User: The target is a helix-turn-helix domain protein from Weissella.

Target sequence: MYKRHLDLLAEDMKRFRRLHGYTLEDVGKITGLAKNSVYSIERNARTVLSVETIEVISKLFGMEPSVFYDKYVALYKVTDEEGTKKDQ

Starting minibinder: NITEKQIVFRVKEIIEYIEILIDLVKQLMASKDKKKRKELREKIAKIIEDIIESTEELYELIKILLAAQ

Structure prediction before any mutation:
Amino acid sequence: MYKRHLDLLAEDMKRFRRLHGYTLEDVGKITGLAKNSVYSIERNARTVLSVETIEVISKLFGMEPSVFYDKYVALYKVTDEEGTKKDQ
Amino acid sequence: NITEKQIVFRVKEIIEYIEILIDLVKQLMASKDKKKRKELREKIAKIIEDIIESTEELYELIKILLAAQ
């Protein structure tokens, strides 16, 4: 089974925002994304990201787009999935 | 003071979430479509979770501030 690490992106976006004291509106101003889109990313782990969105968020994080893609966007195979619970 | 700045940030964050909640509730009140209403209720539940979490974080920051007094 293949999935994306968009749950990790959601968690890291919220953590990044809170670390820097950025509101959703502040992130929107920096990235050009709508406030609701920023909230959706922070909350919706199944969101498919456009290339433009990848570019602006990677810049926000200070990360090369290729590194961002590999960390959050690339499909990965779920190998040691436990049948009763998620990884800890 | 960094704690005070974080408190202000948390208040602003909570206000922003409440604004989103108000908009979602208004949409729910105006909607008659069963699928749309279900989607709105799910979004409302999630924003409420975020409000609760942010309020808990604010409370912890206030405790830190008061302990530093």

All structures and binding effects here are computed predictions, not measurements.

Does swapping the binder's phenylalanine 9 to leucine reduce how well it holds onto the target?

Expert: No, the predicted hold becomes firmer, and this candidate becomes the baseline. In the binder's first helix, Phe9 rests against target Arg18, Gly21 and Tyr22. The smaller Leu9 keeps only the first two. Binder Asp50 also loses its salt bridge to target Lys14, and binder Ser54 its hydrogen bond to target Arg18. These losses do not explain the gain.

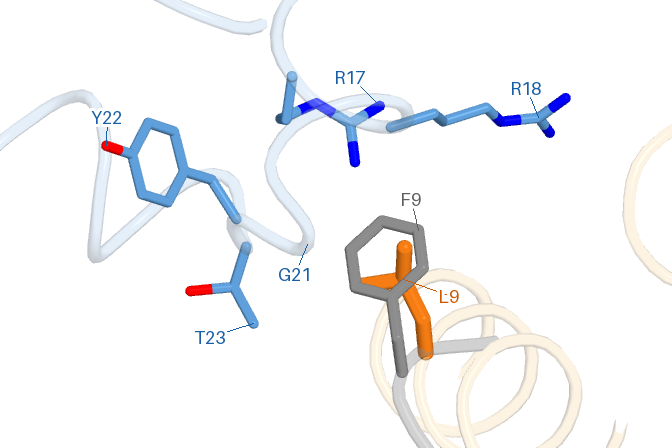
Phenylalanine 9 to leucine, with the old side chain gray, the new one orange, and target Arg17, Arg18, Gly21, Tyr22 and Thr23 blue. Only one of the repeated predictions is pictured each time, with dashes for its possible hydrogen bonds; the discussion ignores those that don't recur across predictions.

User: Give me a call on glutamate 16 to arginine: keep, cut, or indifferent?

Expert: Cut; predicted binding worsens sharply. Glu16, in the first helix, lies against target Thr23 and Leu24 and hydrogen bonds to the backbone of Leu24 and Glu25. With arginine, the binder has no reliable placement. The carboxylate probably accepts bonds from backbone NH groups at the start of a target helix, which arginine's side chain cannot do.

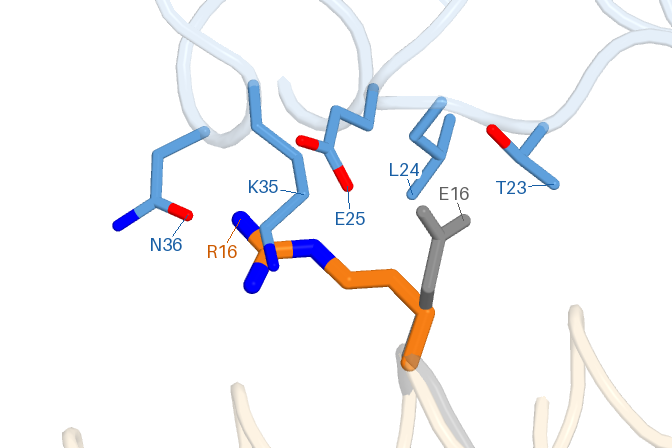
Glutamate 16 to arginine, overlaid on the baseline pose near target Thr23, Leu24 and Glu25.

User: Does lysine 46 to glutamate, with isoleucine 47 to valine, make this a weaker binder?

Expert: Not weaker; it is predicted to be stronger, and both swaps join the baseline. These second-helix positions keep their contacts: 46 touches target Arg43 and bonds to it through the backbone, while 47 meets target Tyr39. A negative charge may suit the neighbourhood of Arg43 better than a positive one, but neither swap is tested alone.

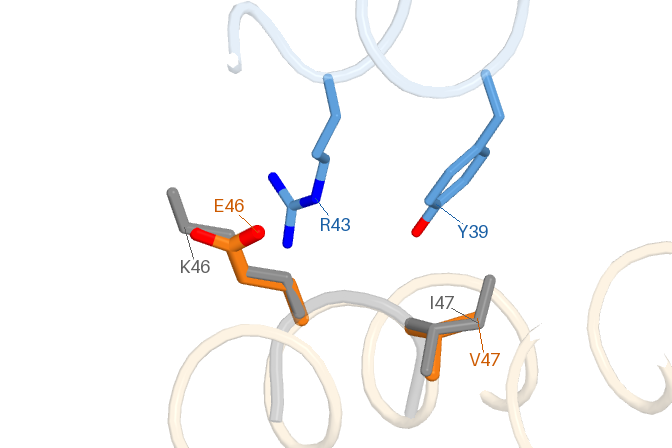
Lysine 46 to glutamate and isoleucine 47 to valine, beside target Tyr39 and Arg43.

User: What is the expected binding outcome of glutamate 13 to tryptophan plus glutamate 46 to tyrosine?

Expert: Probably about unchanged, so the baseline stays. Glu13, in the first helix, forms salt bridges with target Arg17 and Arg18. Tryptophan trades these for contact with target Arg18 and Thr23 and a hydrogen bond to the Tyr22 backbone. Binder Tyr46 retains the contacts with target Arg43, and binder Asp50 regains target Lys14. The gains and losses may cancel.

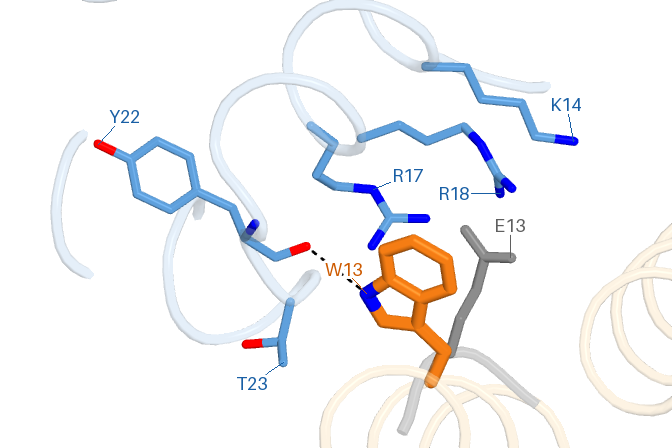
Glutamate 13 to tryptophan, with target Arg17, Arg18, Tyr22 and Thr23.

User: How would you characterise the impact of glutamate 13 to aspartate and glutamate 16 to tryptophan on the bound state?

Expert: The modelled bound state is greatly destabilised, and no dependable arrangement emerges. Aspartate keeps the charge but has less reach toward target Arg17 and Arg18, while tryptophan removes the carboxylate that bonds to the target backbone. Either swap could contribute.

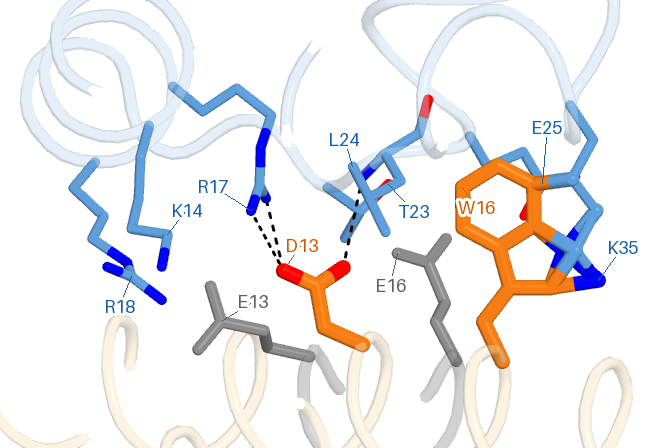
Glutamate 13 to aspartate and glutamate 16 to tryptophan, near target Arg17, Arg18, Leu24 and Glu25.

User: Does glutamate 16 to histidine loosen the binder's hold?

Expert: Yes, the predicted hold is much reduced, and the binder's position becomes uncertain. The baseline's Glu16 nestles among target Thr23, Leu24 and Lys35. Histidine removes a possible repulsion from target Glu25, but this shorter, mostly neutral side chain probably cannot reproduce the two hydrogen bonds to the backbone.

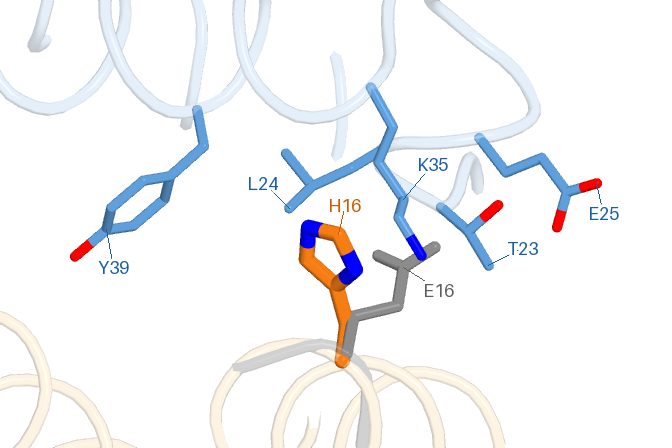
Glutamate 16 to histidine, overlaid on the baseline pose near target Thr23, Leu24, Glu25 and Lys35.

User: Keep, cut, or indifferent on aspartate 33 to serine?

Expert: Indifferent; predicted binding is essentially flat, so Asp33 stays. It sits in a binder loop, where neither residue makes lasting contact with the target.

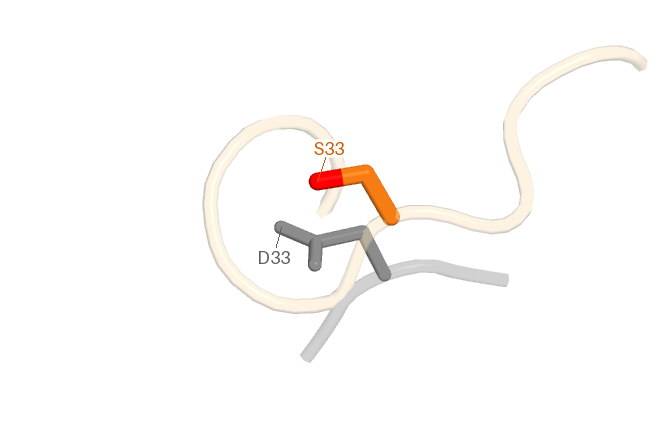
Aspartate 33 to serine, with no target residue close enough to draw.

User: Is the binder weaker with glutamate 16 to arginine and glutamate 46 to glutamine?

Expert: Yes, it is predicted to be far weaker, with no trustworthy bound structure. Whether Gln46 could preserve the contacts with target Arg43 is therefore unclear. Arginine at binder position 16 causes a large drop by itself, making it the likelier cause.

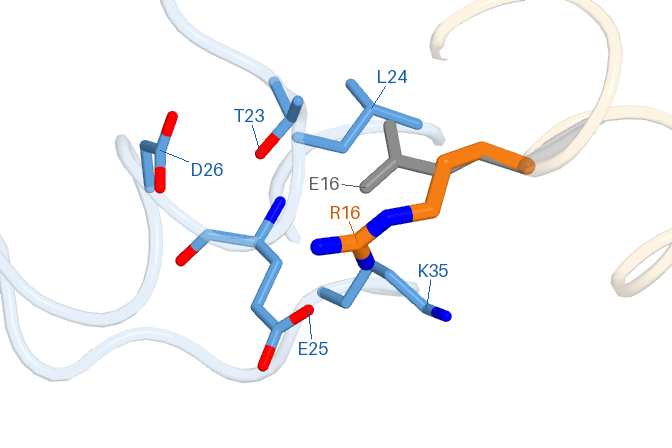
Glutamate 16 to arginine, superimposed on the baseline pose beside target Leu24, Glu25 and Lys35.

User: What outcome is expected from isoleucine 20 to threonine with serine 54 to tyrosine?

Expert: Probably much diminished binding, as the binder finds no convincing position. In the baseline, first-helix Ile20 leans on target Tyr39, and second-helix Ser54 grazes target Arg18. Threonine offers the aromatic ring less nonpolar surface, and a bulky Tyr54 may crowd the interface. The two effects cannot be separated here.

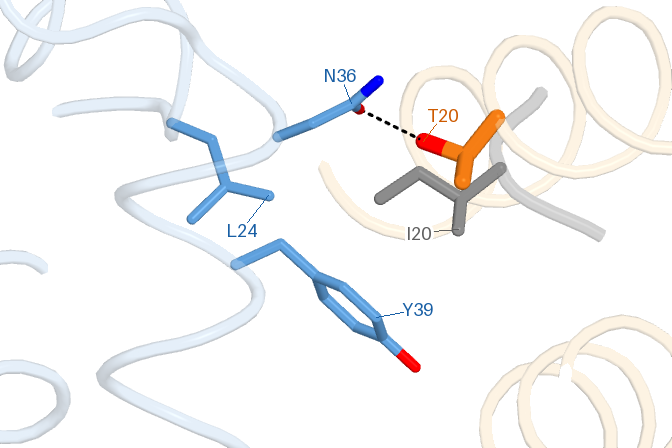
Isoleucine 20 to threonine, with target Leu24, Asn36 and Tyr39.

User: How does swapping the binder's lysine 35 to glutamate affect the bound state?

Expert: The modelled bound state is practically unaltered, and the baseline stands. This second-helix position has no persistent target contact with either side chain, which is probably why reversing its charge matters so little.

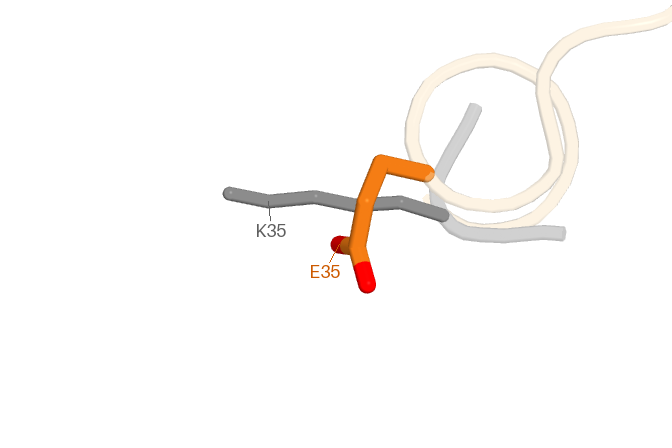
Binder lysine 35 to glutamate, with no target residue near enough to show.

User: Do the binder swaps leucine 24 to phenylalanine and serine 54 to threonine reduce its hold?

Expert: No, the computed hold becomes firmer, and both enter the baseline. In the first helix, binder Leu24 makes no regular target contact, whereas the larger Phe24 just reaches target Tyr39. Thr54 brushes target Arg18 as serine does, and binder Leu9 gains contact with target Thr23. A snugger fit is plausible, though neither swap can take the credit alone.

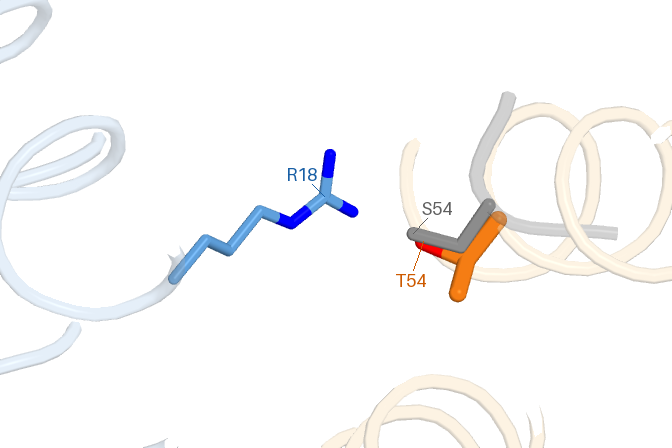
Serine 54 to threonine, beside target Arg18.

User: Give me a call on aspartate 50 to glutamate with glutamate 57 to isoleucine.

Expert: Cut; predicted binding worsens. Both lie in the second helix. Asp50 touches and hydrogen bonds to target Tyr39 while pairing with target Arg43. The longer Glu50 bridges target Lys14 and Arg43 but leaves Tyr39. Ile57 gives up a salt bridge to target Arg18, and binder Glu46 loses its contacts with Arg43. One new salt bridge apparently does not offset all this.

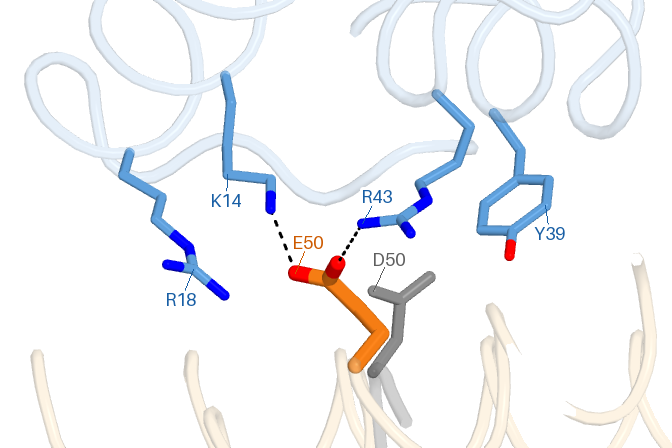
Aspartate 50 to glutamate, among target Lys14, Arg18, Tyr39 and Arg43.

User: Does glutamate 16 to arginine, paired with isoleucine 20 to phenylalanine, give a weaker binder?

Expert: Yes, a far weaker one in the prediction. Arg16 loses the bonds to the target backbone and puts positive charge beside target Lys35. Phe20 touches target Asn36 as well as Tyr39, but binder Glu19 loses its salt bridge to that lysine, and binder Asp23 its hydrogen bond to Asn36. The drop fits the other Arg16 candidates, leaving phenylalanine's own effect unknown.

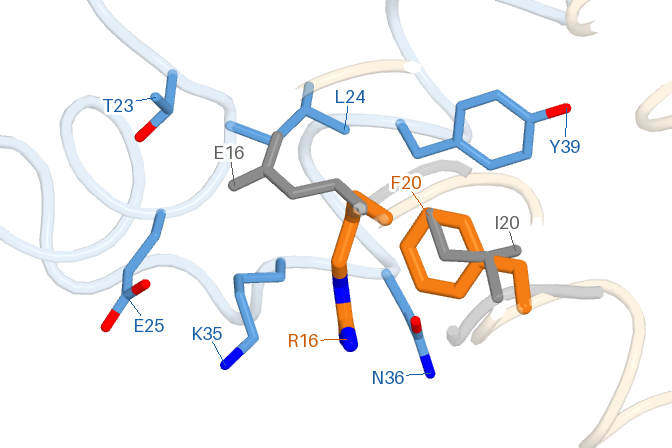
Glutamate 16 to arginine and isoleucine 20 to phenylalanine, near target Lys35, Asn36 and Tyr39.

User: What is the expected outcome of glutamate 13 to tyrosine and glutamate 57 to tyrosine?

Expert: Probably diminished binding, so neither is kept. Tyr13 spreads over target Arg17, Arg18, Tyr22 and Thr23 and bonds to the target backbone, while Tyr57 makes no stable contact. Both glutamates' salt bridges disappear, and binder Leu9 loses touch with target Arg18 and Thr23. Despite new bonds elsewhere, removing two acidic partners from Arg18 may cost too much.

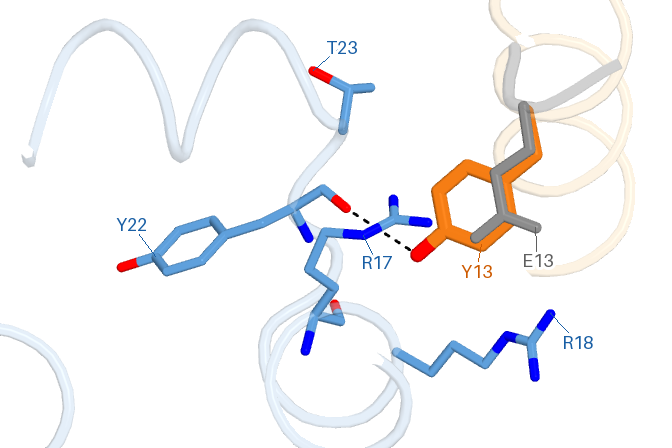
Glutamate 13 to tyrosine, with target Arg17, Arg18, Tyr22 and Thr23.

User: How would you characterise the bound state after glutamate 13 to phenylalanine and glutamate 16 to proline?

Expert: It is predicted to be severely destabilised, with no well-defined docking. Phenylalanine cannot form salt bridges with target Arg17 and Arg18. Proline cannot replace the bonds to the target backbone and may also distort the binder's first helix.

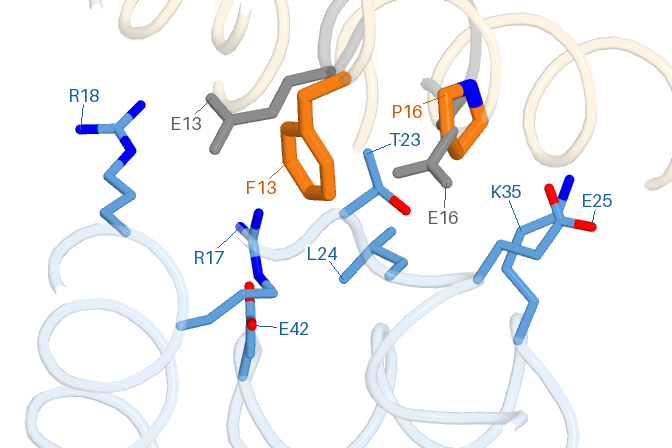
Glutamate 13 to phenylalanine and glutamate 16 to proline, overlaid on the baseline pose near target Arg17, Arg18 and Leu24.

User: Does threonine 55 to serine reduce the hold on the target?

Expert: No, the predicted hold is about the same, and Thr55 stays. The swap removes a methyl group from a second-helix position that has no steady partner on the target before or after.

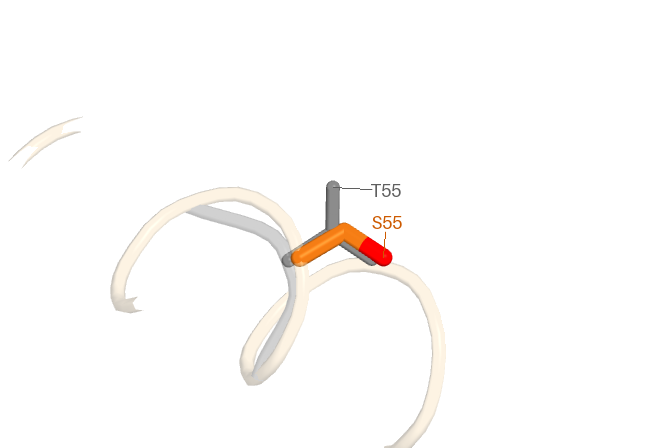
Threonine 55 to serine, with no target residue within drawing range.

User: Keep, cut, or indifferent on glutamate 46 to phenylalanine with threonine 54 to serine?

Expert: Cut; computed binding worsens. Phe46 keeps the contacts with target Arg43 but lacks the negative charge. Ser54 gains a hydrogen bond to target Arg18, and others appear elsewhere, yet binder Leu9 loses contact with target Arg18 and Thr23, and binder Glu13 no longer lies against target Arg17. Looser packing may outweigh the added bonds, though which swap is responsible is unclear.

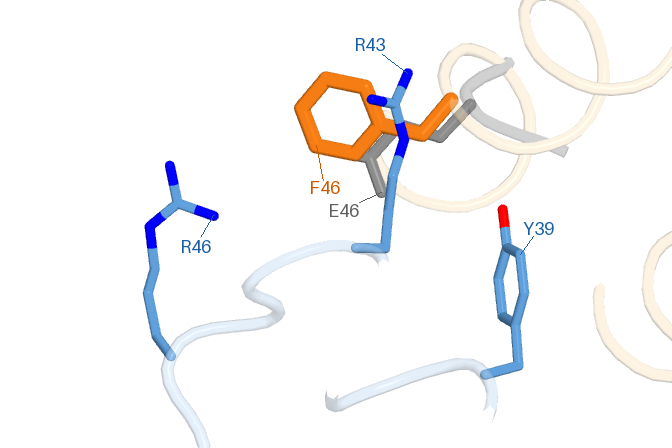
Glutamate 46 to phenylalanine, near target Tyr39, Arg43 and Arg46.

User: Do leucine 9 to methionine and valine 47 to tryptophan weaken the binder?

Expert: Yes, it is expected to be much weaker, and its placement is unresolved. The baseline's Leu9 fits against target Arg18, Gly21 and Thr23, and its Val47 against target Tyr39. Tryptophan may be too large for a site that accepts isoleucine or valine, but the more flexible methionine could also contribute.

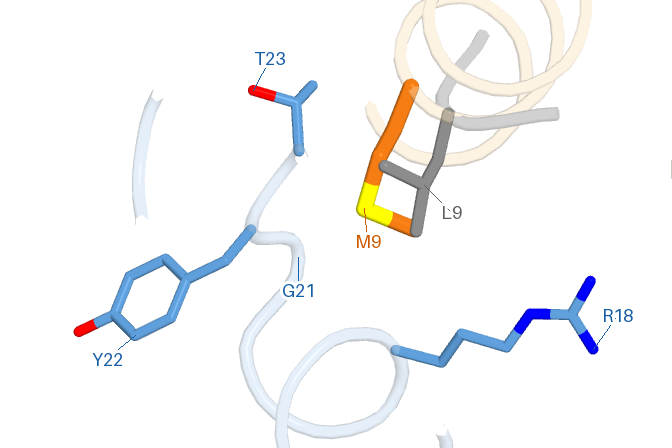
Leucine 9 to methionine, with target Arg18, Gly21, Tyr22 and Thr23.

User: Which design is best overall?

Expert: The baseline carrying phenylalanine 9 to leucine, leucine 24 to phenylalanine, lysine 46 to glutamate, isoleucine 47 to valine and serine 54 to threonine. It is predicted to bind far better than the starting design, with a confidently modelled interface.

Final sequence: NITEKQIVLRVKEIIEYIEILIDFVKQLMASKDKKKRKELREKIAEVIEDIIETTEELYELIKILLAAQ

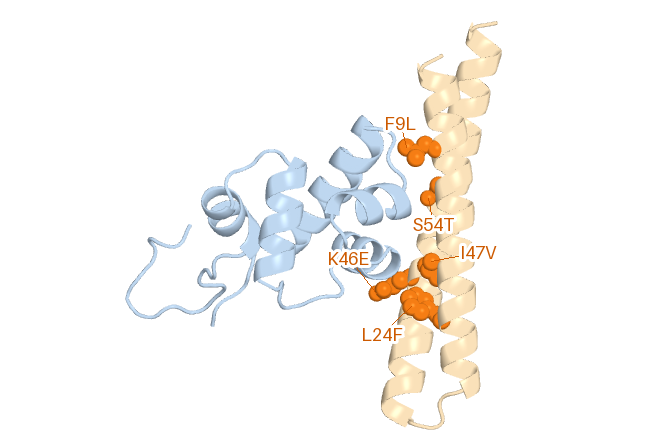
The final complex, with the target pale blue, the binder pale orange and the side chains that differ from the start as orange spheres.

User: What does this target want from a binder?

Expert: The predictions most clearly favor glutamate at binder position 16, where it bonds to target Thr23 and the backbone of Leu24 and Glu25. Every candidate replacing it fares far worse, including two single swaps.

They also favor acidic side chains facing the target's positive ones: binder Glu13 with target Arg17 and Arg18, Glu57 with target Arg18, Glu19 with target Lys35, and Glu46, Glu49 and Asp50 around target Arg43. Aspartate at 50 also hydrogen bonds to target Tyr39. Position 13 has some latitude, since one candidate with tryptophan there comes out level.

For packing, the predictions favor moderate nonpolar side chains: binder Leu9 by target Arg18 and Gly21, and binder Ile20 and Val47 joining binder Tyr17 against target Tyr39. Binder Phe24 and Thr54 help as a pair, while the swaps at 33, 35 and 55 make little difference.

Above all, avoid replacing Glu16. With less certainty, because the evidence comes from paired swaps, the predictions also discourage a polar residue at 20, large aromatics at 47 or 54, a longer side chain at 50, and loss of the acid at 57.